# Reading a nanobody interface, one mutation at a time

The target is an EthD family reductase from the Rhizobium/Agrobacterium group: MRLAPGKYFLAAGAIWLAMTGAAFAEVTLNVSYSGNSSSHFDRDYYVRMHLPLVQKSWGSYGFEACSAFFPSDDKVGVVAVAVCKFKDKQSLDNAFNSSATAAVLDDVKNFTDLMPNRTISTPF

The starting binder is a nanobody (VHH): QVQLQESGGGLVQAGGSLRLSCAASGNTSSIKLMGWYRQAPGKEREFVAAINTDGETVYADSVKGRFTISRDNAKNTVYLQMNSLKPEDTAVYYCASLKYSYWGQGTQVTVSS

Predicted structure:
Amino acid sequence: MRLAPGKYFLAAGAIWLAMTGAAFAEVTLNVSYSGNSSSHFDRDYYVRMHLPLVQKSWGSYGFEACSAFFPSDDKVGVVAVAVCKFKDKQSLDNAFNSSATAAVLDDVKNFTDLMPNRTISTPF
Amino acid sequence: QVQLQESGGGLVQAGGSLRLSCAASGNTSSIKLMGWYRQAPGKEREFVAAINTDGETVYADSVKGRFTISRDNAKNTVYLQMNSLKPEDTAVYYCASLKYSYWGQGTQVTVSS
Repeated sequence: MRLAPGKYFLAAGAIWLAMTGAAFAEVTLNVSYSGNSSSHFDRDYYVRMHLPLVQKSWGSYGFEACSAFFPSDDKVGVVAVAVCKFKDKQSLDNAFNSSATAAVLDDVKNFTDLMPNRTISTPF
Repeated sequence: QVQLQESGGGLVQAGGSLRLSCAASGNTSSIKLMGWYRQAPGKEREFVAAINTDGETVYADSVKGRFTISRDNAKNTVYLQMNSLKPEDTAVYYCASLKYSYWGQGTQVTVSS
């Protein structure tokens, strides 16, 4: 009993196309603040005020979430990192081009005098 | 990669005007939200103004009515027209492509009383 192997071959080819889901792959915005133990960085404000502002500002642009991390050891020269997830690259681009982004950028003065570094990553 | 070149800084008397320019070069198709920050010695960096590709603008309260941000998309250049300058406007002014944290080296603006 042999089903048509060519049909399953073509179906396997369709699975190939589905594996290109990288076009819809989630992207991350990585925000880091360089500094040391003498640097001013208000961790409580960042988590309780700034990240909720980010959610409010970018929530309609395919923003998913941000998580904040504070290195235990300041020898690495970084005092804070945020990892913010977006649905895809277009969503991140739209969020940053929106007028809502100005409020996010202006709020930085309320928790640090450090300049943020931003990088964009895609999942492996 | 994007390179940002600021120009137009200098010394000016209070009440005077300056126009800063920021020319972007390299992969300019990624240029979206552009803006200006400033930092005086011993003070926190301060947001000044931003403009998106549609020409929508936002200003810090301290500069509203005195400063105007604009852009020329054909030249990939952003401008900051600074009028009615005050000594407290004295700072290094930085142009930025804010999505990717590309920053210029800054241009000094000094306002004498």

The site on the target spans a helical face, running from Lys89 to Lys109, and a neighboring loop and strand, from Met115 to Ile120, along with Leu29. Residues are numbered sequentially along each chain, not by an antibody scheme.

Every complex here is a computed model, and every binding outcome is a prediction drawn from such models rather than a measurement. Each mutant changes one binder residue and is compared with the reference, the best design so far. The starting nanobody, our first reference, cannot be placed on the target with confidence.

## The CDR2 and CDR1 loops

Predict the direction in which tyrosine in place of Asn52, in CDR2, shifts affinity for the target.

Result: Downward; affinity likely drops. Neither version settles into a trustworthy position on the target, so there are no contacts to explain the difference. Asn52 stays.

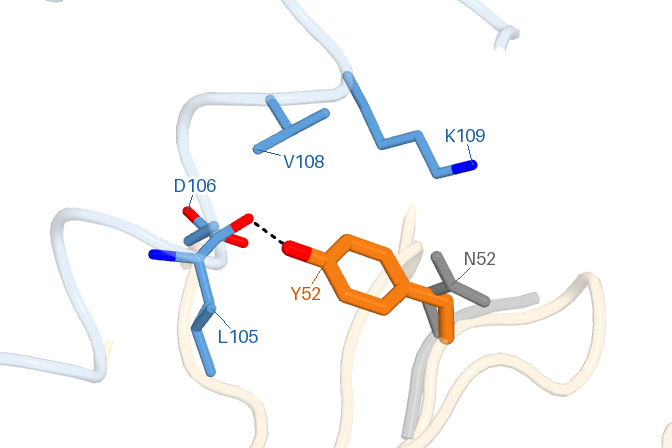
Tyrosine in place of Asn52, with the old binder overlaid on the new pose, near target Leu105, Asp106, Val108 and Lys109; the old side chain is gray, the new one orange and target residues blue. Only one of the repeated predictions is pictured each time, with dashes for its possible hydrogen bonds; the text counts only contacts that most of the models share.

Does isoleucine in place of Lys32, in CDR1, reduce predicted binding?

Result: No, it increases it greatly. The nanobody now takes up a well-defined position, with Ile32 resting against target Asp93. Lysine might seem the natural partner for an aspartate, but a compact, nonpolar side chain may be easier to bury here than a long, charged one. This mutant becomes the reference.

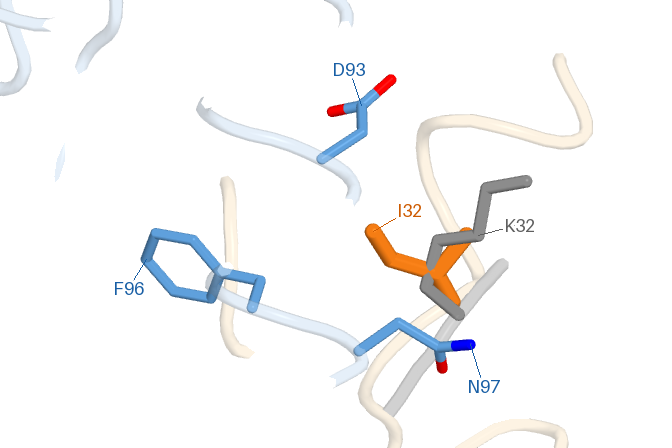
Isoleucine in place of Lys32, beside target Asp93, Phe96 and Asn97.

## CDR3 and the target's strand

True or false: asparagine in place of Ser101, in CDR3, strengthens modelled binding.

Result: False; modelled binding gets much weaker. Ser101 makes a hydrogen bond to the backbone of target Arg118, whereas asparagine bonds to target Asn117. Binder Asp61 also moves away from the like charge of target Asp106, which ought to help, so the lost backbone bond is the likelier cause.

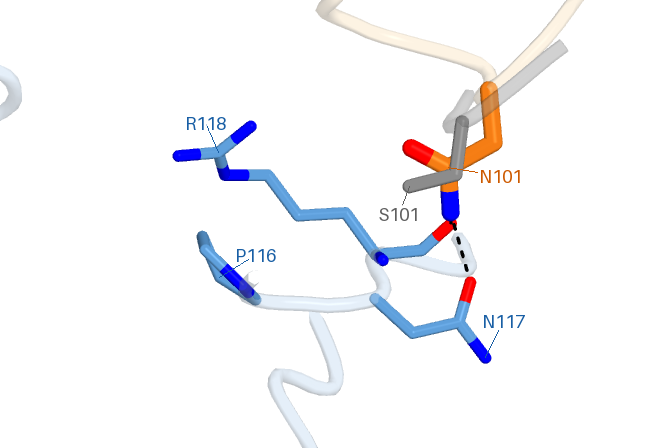
Asparagine in place of Ser101, beside target Pro116, Asn117 and Arg118.

Is glutamine in place of Ser101 expected to be affinity-enhancing or affinity-reducing?

Result: Expected to be reducing. Glutamine lies against target Asn117 and Arg118 but also fails to make serine's backbone bond. It costs less than the shorter asparagine, so bulk alone is not the explanation. The reference keeps its serine.

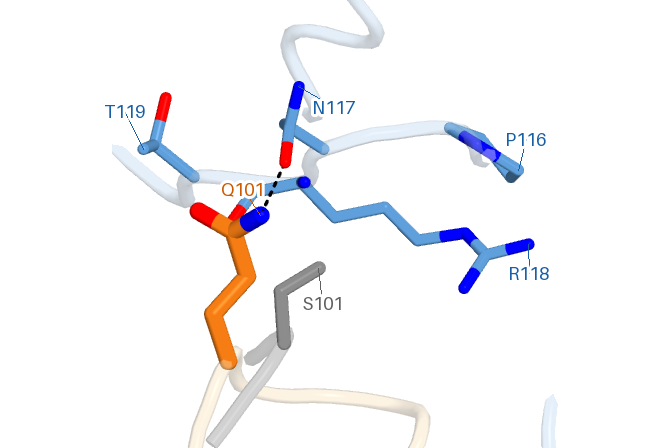
Glutamine in place of Ser101, along target Pro116 to Thr119.

## The helical face

Predict how methionine in place of Leu33, in CDR1, shifts affinity.

Result: Downward; affinity likely falls. Leucine touches target Phe96, and methionine reaches both Phe96 and target Thr101. Meanwhile, binder Leu98 loses touch with target Leu105. The extra reach may come at the expense of neighboring hydrophobic packing.

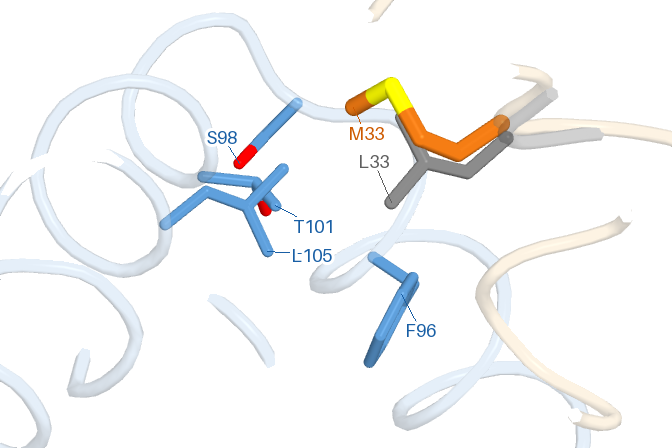
Methionine in place of Leu33, among target Phe96, Ser98, Thr101 and Leu105.

Does proline in place of Glu56, in CDR2, reduce predicted binding?

Result: Yes, it reduces it sharply. Glu56 sits against target Ser99 and hydrogen-bonds to its backbone; with proline, the model no longer finds a reliable arrangement for the complex. Proline has no polar side chain and restricts its own backbone, which may distort the loop.

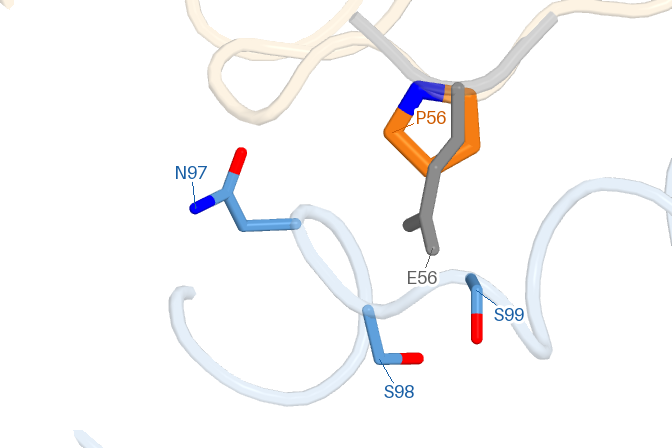
Proline in place of Glu56, near target Asn97, Ser98 and Ser99.

True or false: leucine in place of Thr57, in CDR2, strengthens modelled binding.

Result: False; modelled binding gets weaker. Either side chain only grazes target Ala102, but the surroundings shift. Binder Ile32 gains contact with target Phe96, and binder Asn52 and Asp54 gain hydrogen bonds to the target's Ser98 backbone and Asn97, respectively. Against that, binder Thr53 leaves Asn97 and Glu56 loses its bond to the target's Ser99 backbone. The effect seems indirect, perhaps through loop shape.

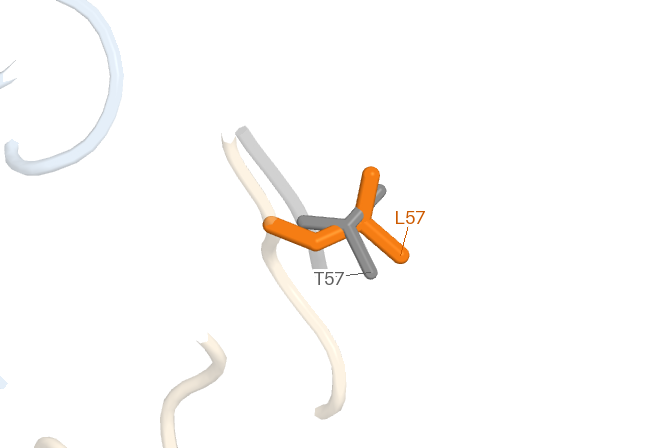
Leucine in place of Thr57, with no target residue near enough to draw.

Is phenylalanine in place of Leu33, in CDR1, expected to enhance or reduce affinity?

Result: Expected to reduce it, by a wide margin. The ring extends leucine's contact with target Phe96 to target Thr101 and Leu105. However, binder Asn52 comes away from target Asn97, and Glu56 loses its bond to the target's Ser99 backbone. Binder Asp61 again parts from target Asp106. The added nonpolar contact apparently cannot pay for the disturbance to CDR2.

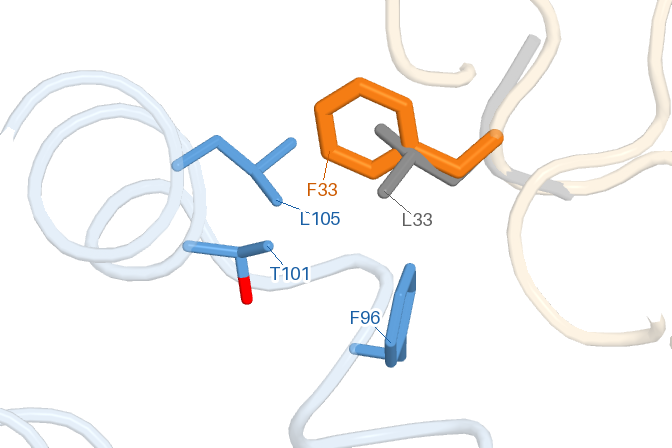
Phenylalanine in place of Leu33, among target Phe96, Thr101 and Leu105.

## Polar positions across the loops

Predict the direction in which aspartate in place of Ser101, in CDR3, shifts affinity.

Result: Downward; affinity likely drops steeply. The binder's placement becomes uncertain altogether. Serine's hydroxyl can donate a hydrogen bond to a backbone carbonyl and a charged aspartate cannot, which may be why it suits the spot beside target Arg118 so poorly.

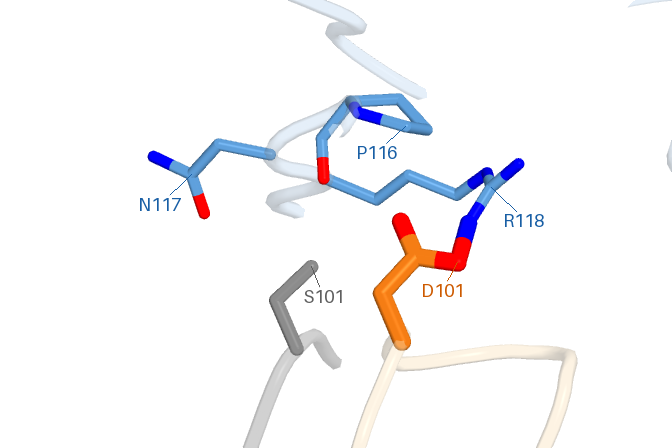
Aspartate in place of Ser101, near target Pro116, Asn117 and Arg118.

Does threonine in place of Ser29, in CDR1, reduce predicted binding?

Result: Yes, it reduces it. Ser29 hydrogen-bonds to target Lys89, while threonine holds no lasting contact with the target. Binder Val58 also loses target Leu105, although Ser101 picks up target Asn117. Threonine keeps the hydroxyl, but its added methyl may turn that group away from a partner.

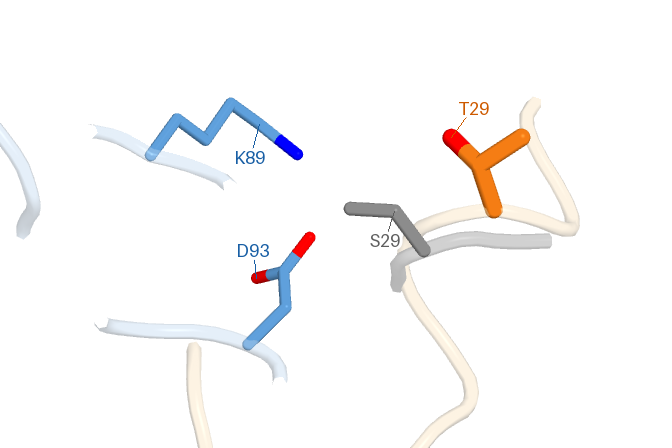
Threonine in place of Ser29, near target Lys89 and Asp93.

True or false: glycine in place of Asn52, in CDR2, strengthens modelled binding.

Result: False; modelled binding gets far weaker. In this reference, Asn52 leans on target Asn97 and hydrogen-bonds to its backbone. Glycine removes the side chain and adds flexibility, and the complex loses its defined geometry. Asparagine probably helps to seat CDR2 in this design.

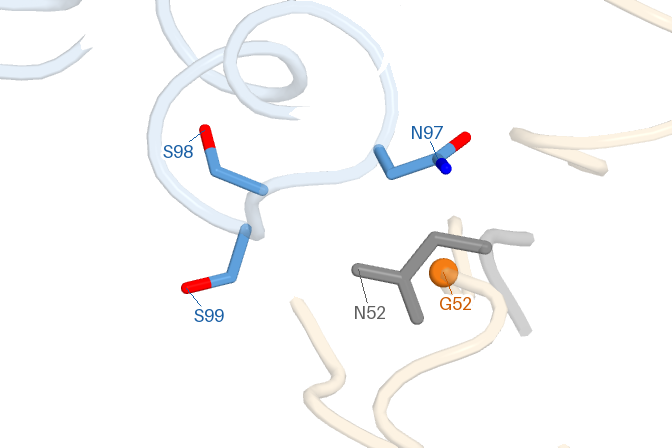
Glycine in place of Asn52, near target Asn97, Ser98 and Ser99.

Is tyrosine in place of Glu56, in CDR2, expected to be affinity-enhancing or affinity-reducing?

Result: Expected to be reducing. Tyrosine still touches target Ser99 but gives up the hydrogen bond to its backbone, while binder Ser101 gains contact with target Asn117. A large ring may be a poor match for this small, polar patch.

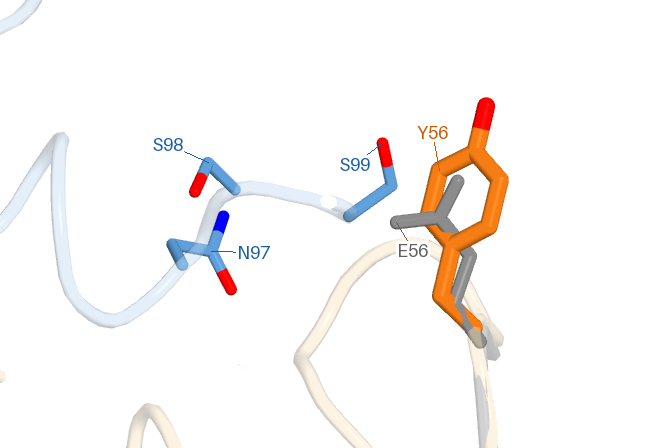
Tyrosine in place of Glu56, beside target Asn97, Ser98 and Ser99.

Predict how aspartate in place of Glu56 shifts affinity.

Result: Upward; affinity likely rises. Like tyrosine, aspartate keeps touching target Ser99, drops the backbone bond and lets binder Ser101 meet target Asn117, so contacts do not explain the opposite outcomes. One possibility is that the position favors an acid, and that a shorter one gives up less freedom on binding. The reference now carries Ile32 and Asp56.

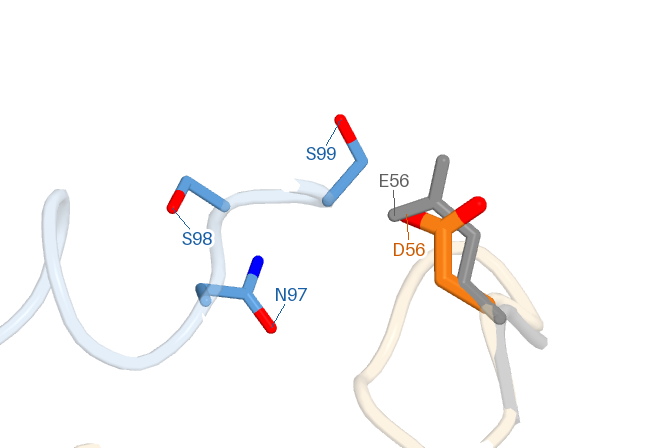
Aspartate in place of Glu56, beside target Asn97, Ser98 and Ser99.

On this updated reference, does asparagine in place of Ser101, in CDR3, reduce predicted binding?

Result: Yes, it reduces it heavily, as before. Serine touches target Asn117 and bonds to the backbone of target Arg118; asparagine merely rests against Arg118. No replacement tried here preserves that bond, which strengthens the case for its importance.

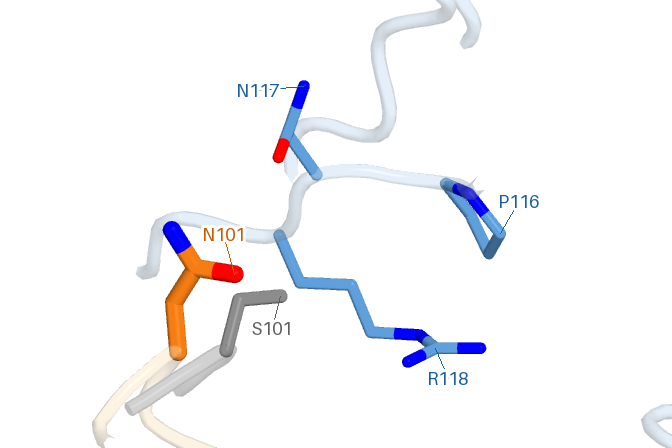
Asparagine in place of Ser101, next to target Pro116, Asn117 and Arg118.

## Around target Phe96 and Leu105

True or false: tryptophan in place of Leu33, in CDR1, strengthens modelled binding.

Result: True, modelled binding improves. Where leucine meets only Phe96, tryptophan spreads over target Phe96, Asn97, Thr101, Ala102 and Leu105, and hydrogen-bonds to the backbone at target Phe96 and Ser98. Binder Ser29 gains bonds to target Asn97 through side chain and backbone, and Asp56 gains one to target Ser99. In exchange, binder Ile32 leaves target Asp93 and Asn52 lets go of Asn97.

Methionine and phenylalanine also add contact but fare worse, so the difference may lie in tryptophan's ring NH, a donor they lack. They were tested alongside Glu56, though, so the comparison is imperfect. Trp33 joins the reference.

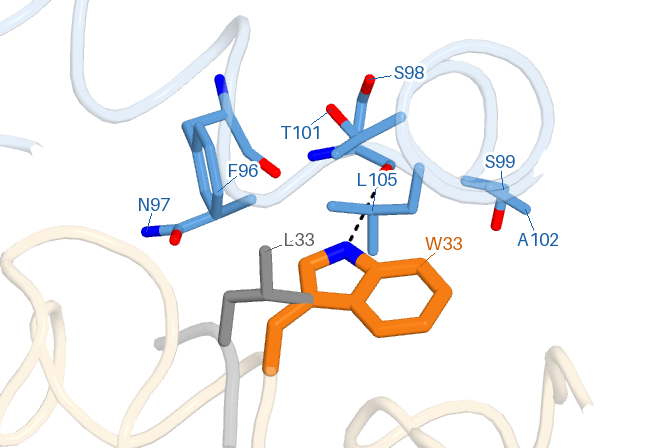
Tryptophan in place of Leu33, among target Phe96, Asn97, Ser98, Thr101, Ala102 and Leu105.

Is threonine in place of Val58, in CDR2, expected to enhance or reduce affinity?

Result: Expected to reduce it. Valine nestles against target Ala102, Leu105 and Asp106. Threonine, similar in shape, trades those contacts for a hydrogen bond to Asp106, and binder Asp56 loses its bond to target Ser99. This largely nonpolar patch seems to prefer a methyl to a hydroxyl.

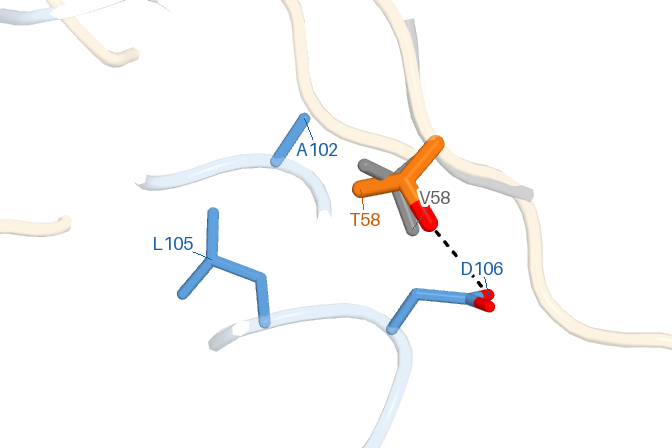
Threonine in place of Val58, beside target Ala102, Leu105 and Asp106.

Predict the direction in which leucine in place of Lys99, in CDR3, shifts affinity.

Result: Downward; affinity likely drops. Lysine forms a salt bridge with target Asp93, hydrogen-bonds to target Asn97 and lies along target Phe96. Leucine keeps Phe96 and adds target Leu92 and Ile120, but makes neither polar link. Binder Tyr100 gains a bond to target Lys89, while Ser29 loses its bonds to Asn97. The polar network appears to be worth more than the new hydrophobic contact, and Lys99 stays.

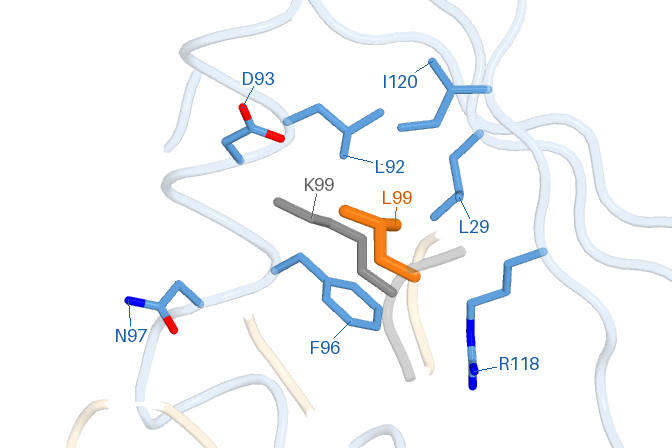
Leucine in place of Lys99, among target Leu29, Leu92, Asp93, Phe96, Asn97 and Ile120.

## The assembled interface

The best design carries isoleucine in place of Lys32, tryptophan in place of Leu33 and aspartate in place of Glu56. Its interface is modelled with confidence, and it is predicted to bind far better than the starting nanobody.

Its sequence is: QVQLQESGGGLVQAGGSLRLSCAASGNTSSIIWMGWYRQAPGKEREFVAAINTDGDTVYADSVKGRFTISRDNAKNTVYLQMNSLKPEDTAVYYCASLKYSYWGQGTQVTVSS

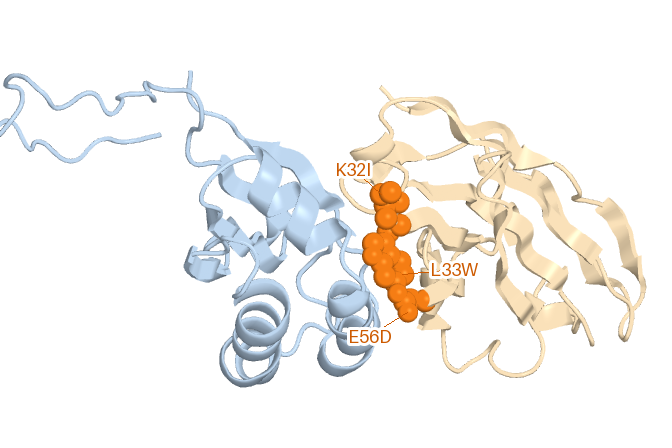
The whole final complex, with the target pale blue, the binder pale orange and the side chains that differ from the start as orange spheres.

## What this target wants

On the helical face, the predictions favor nonpolar cover with well-placed hydrogen bonds. Binder Trp33 supplies both around target Phe96, with Val58 and Leu98 adding hydrophobic contact at target Leu105. Binder position 32, which ends up against target Asn97, does better with isoleucine than with lysine.

Around that core, the models favor polar partners: binder Ser29 and Lys99 for target Asp93 and Asn97, and the short acid Asp56 for target Ser99. At the strand, they favor serine at binder position 101, bonded to the backbone of target Arg118.

Other contacts appear in the final model but remain untested. Binder Tyr100 bonds to target Asp93 and lies among target Leu29, Leu92, Thr119 and Ile120. The framework's Tyr37, Arg45 and Trp103 gather around target Met115, and binder Asp61 pairs with target Lys109, which also has the like charge of binder Lys64 nearby.

In the binder, the predictions argue against amides or aspartate at 101, proline or tyrosine at 56, glycine or tyrosine at 52, and methionine or phenylalanine at 33. They also disfavor threonine at 29 or 58 and leucine at 57 or 99. Above all, they favor added contact only when the polar links around it are kept or replaced.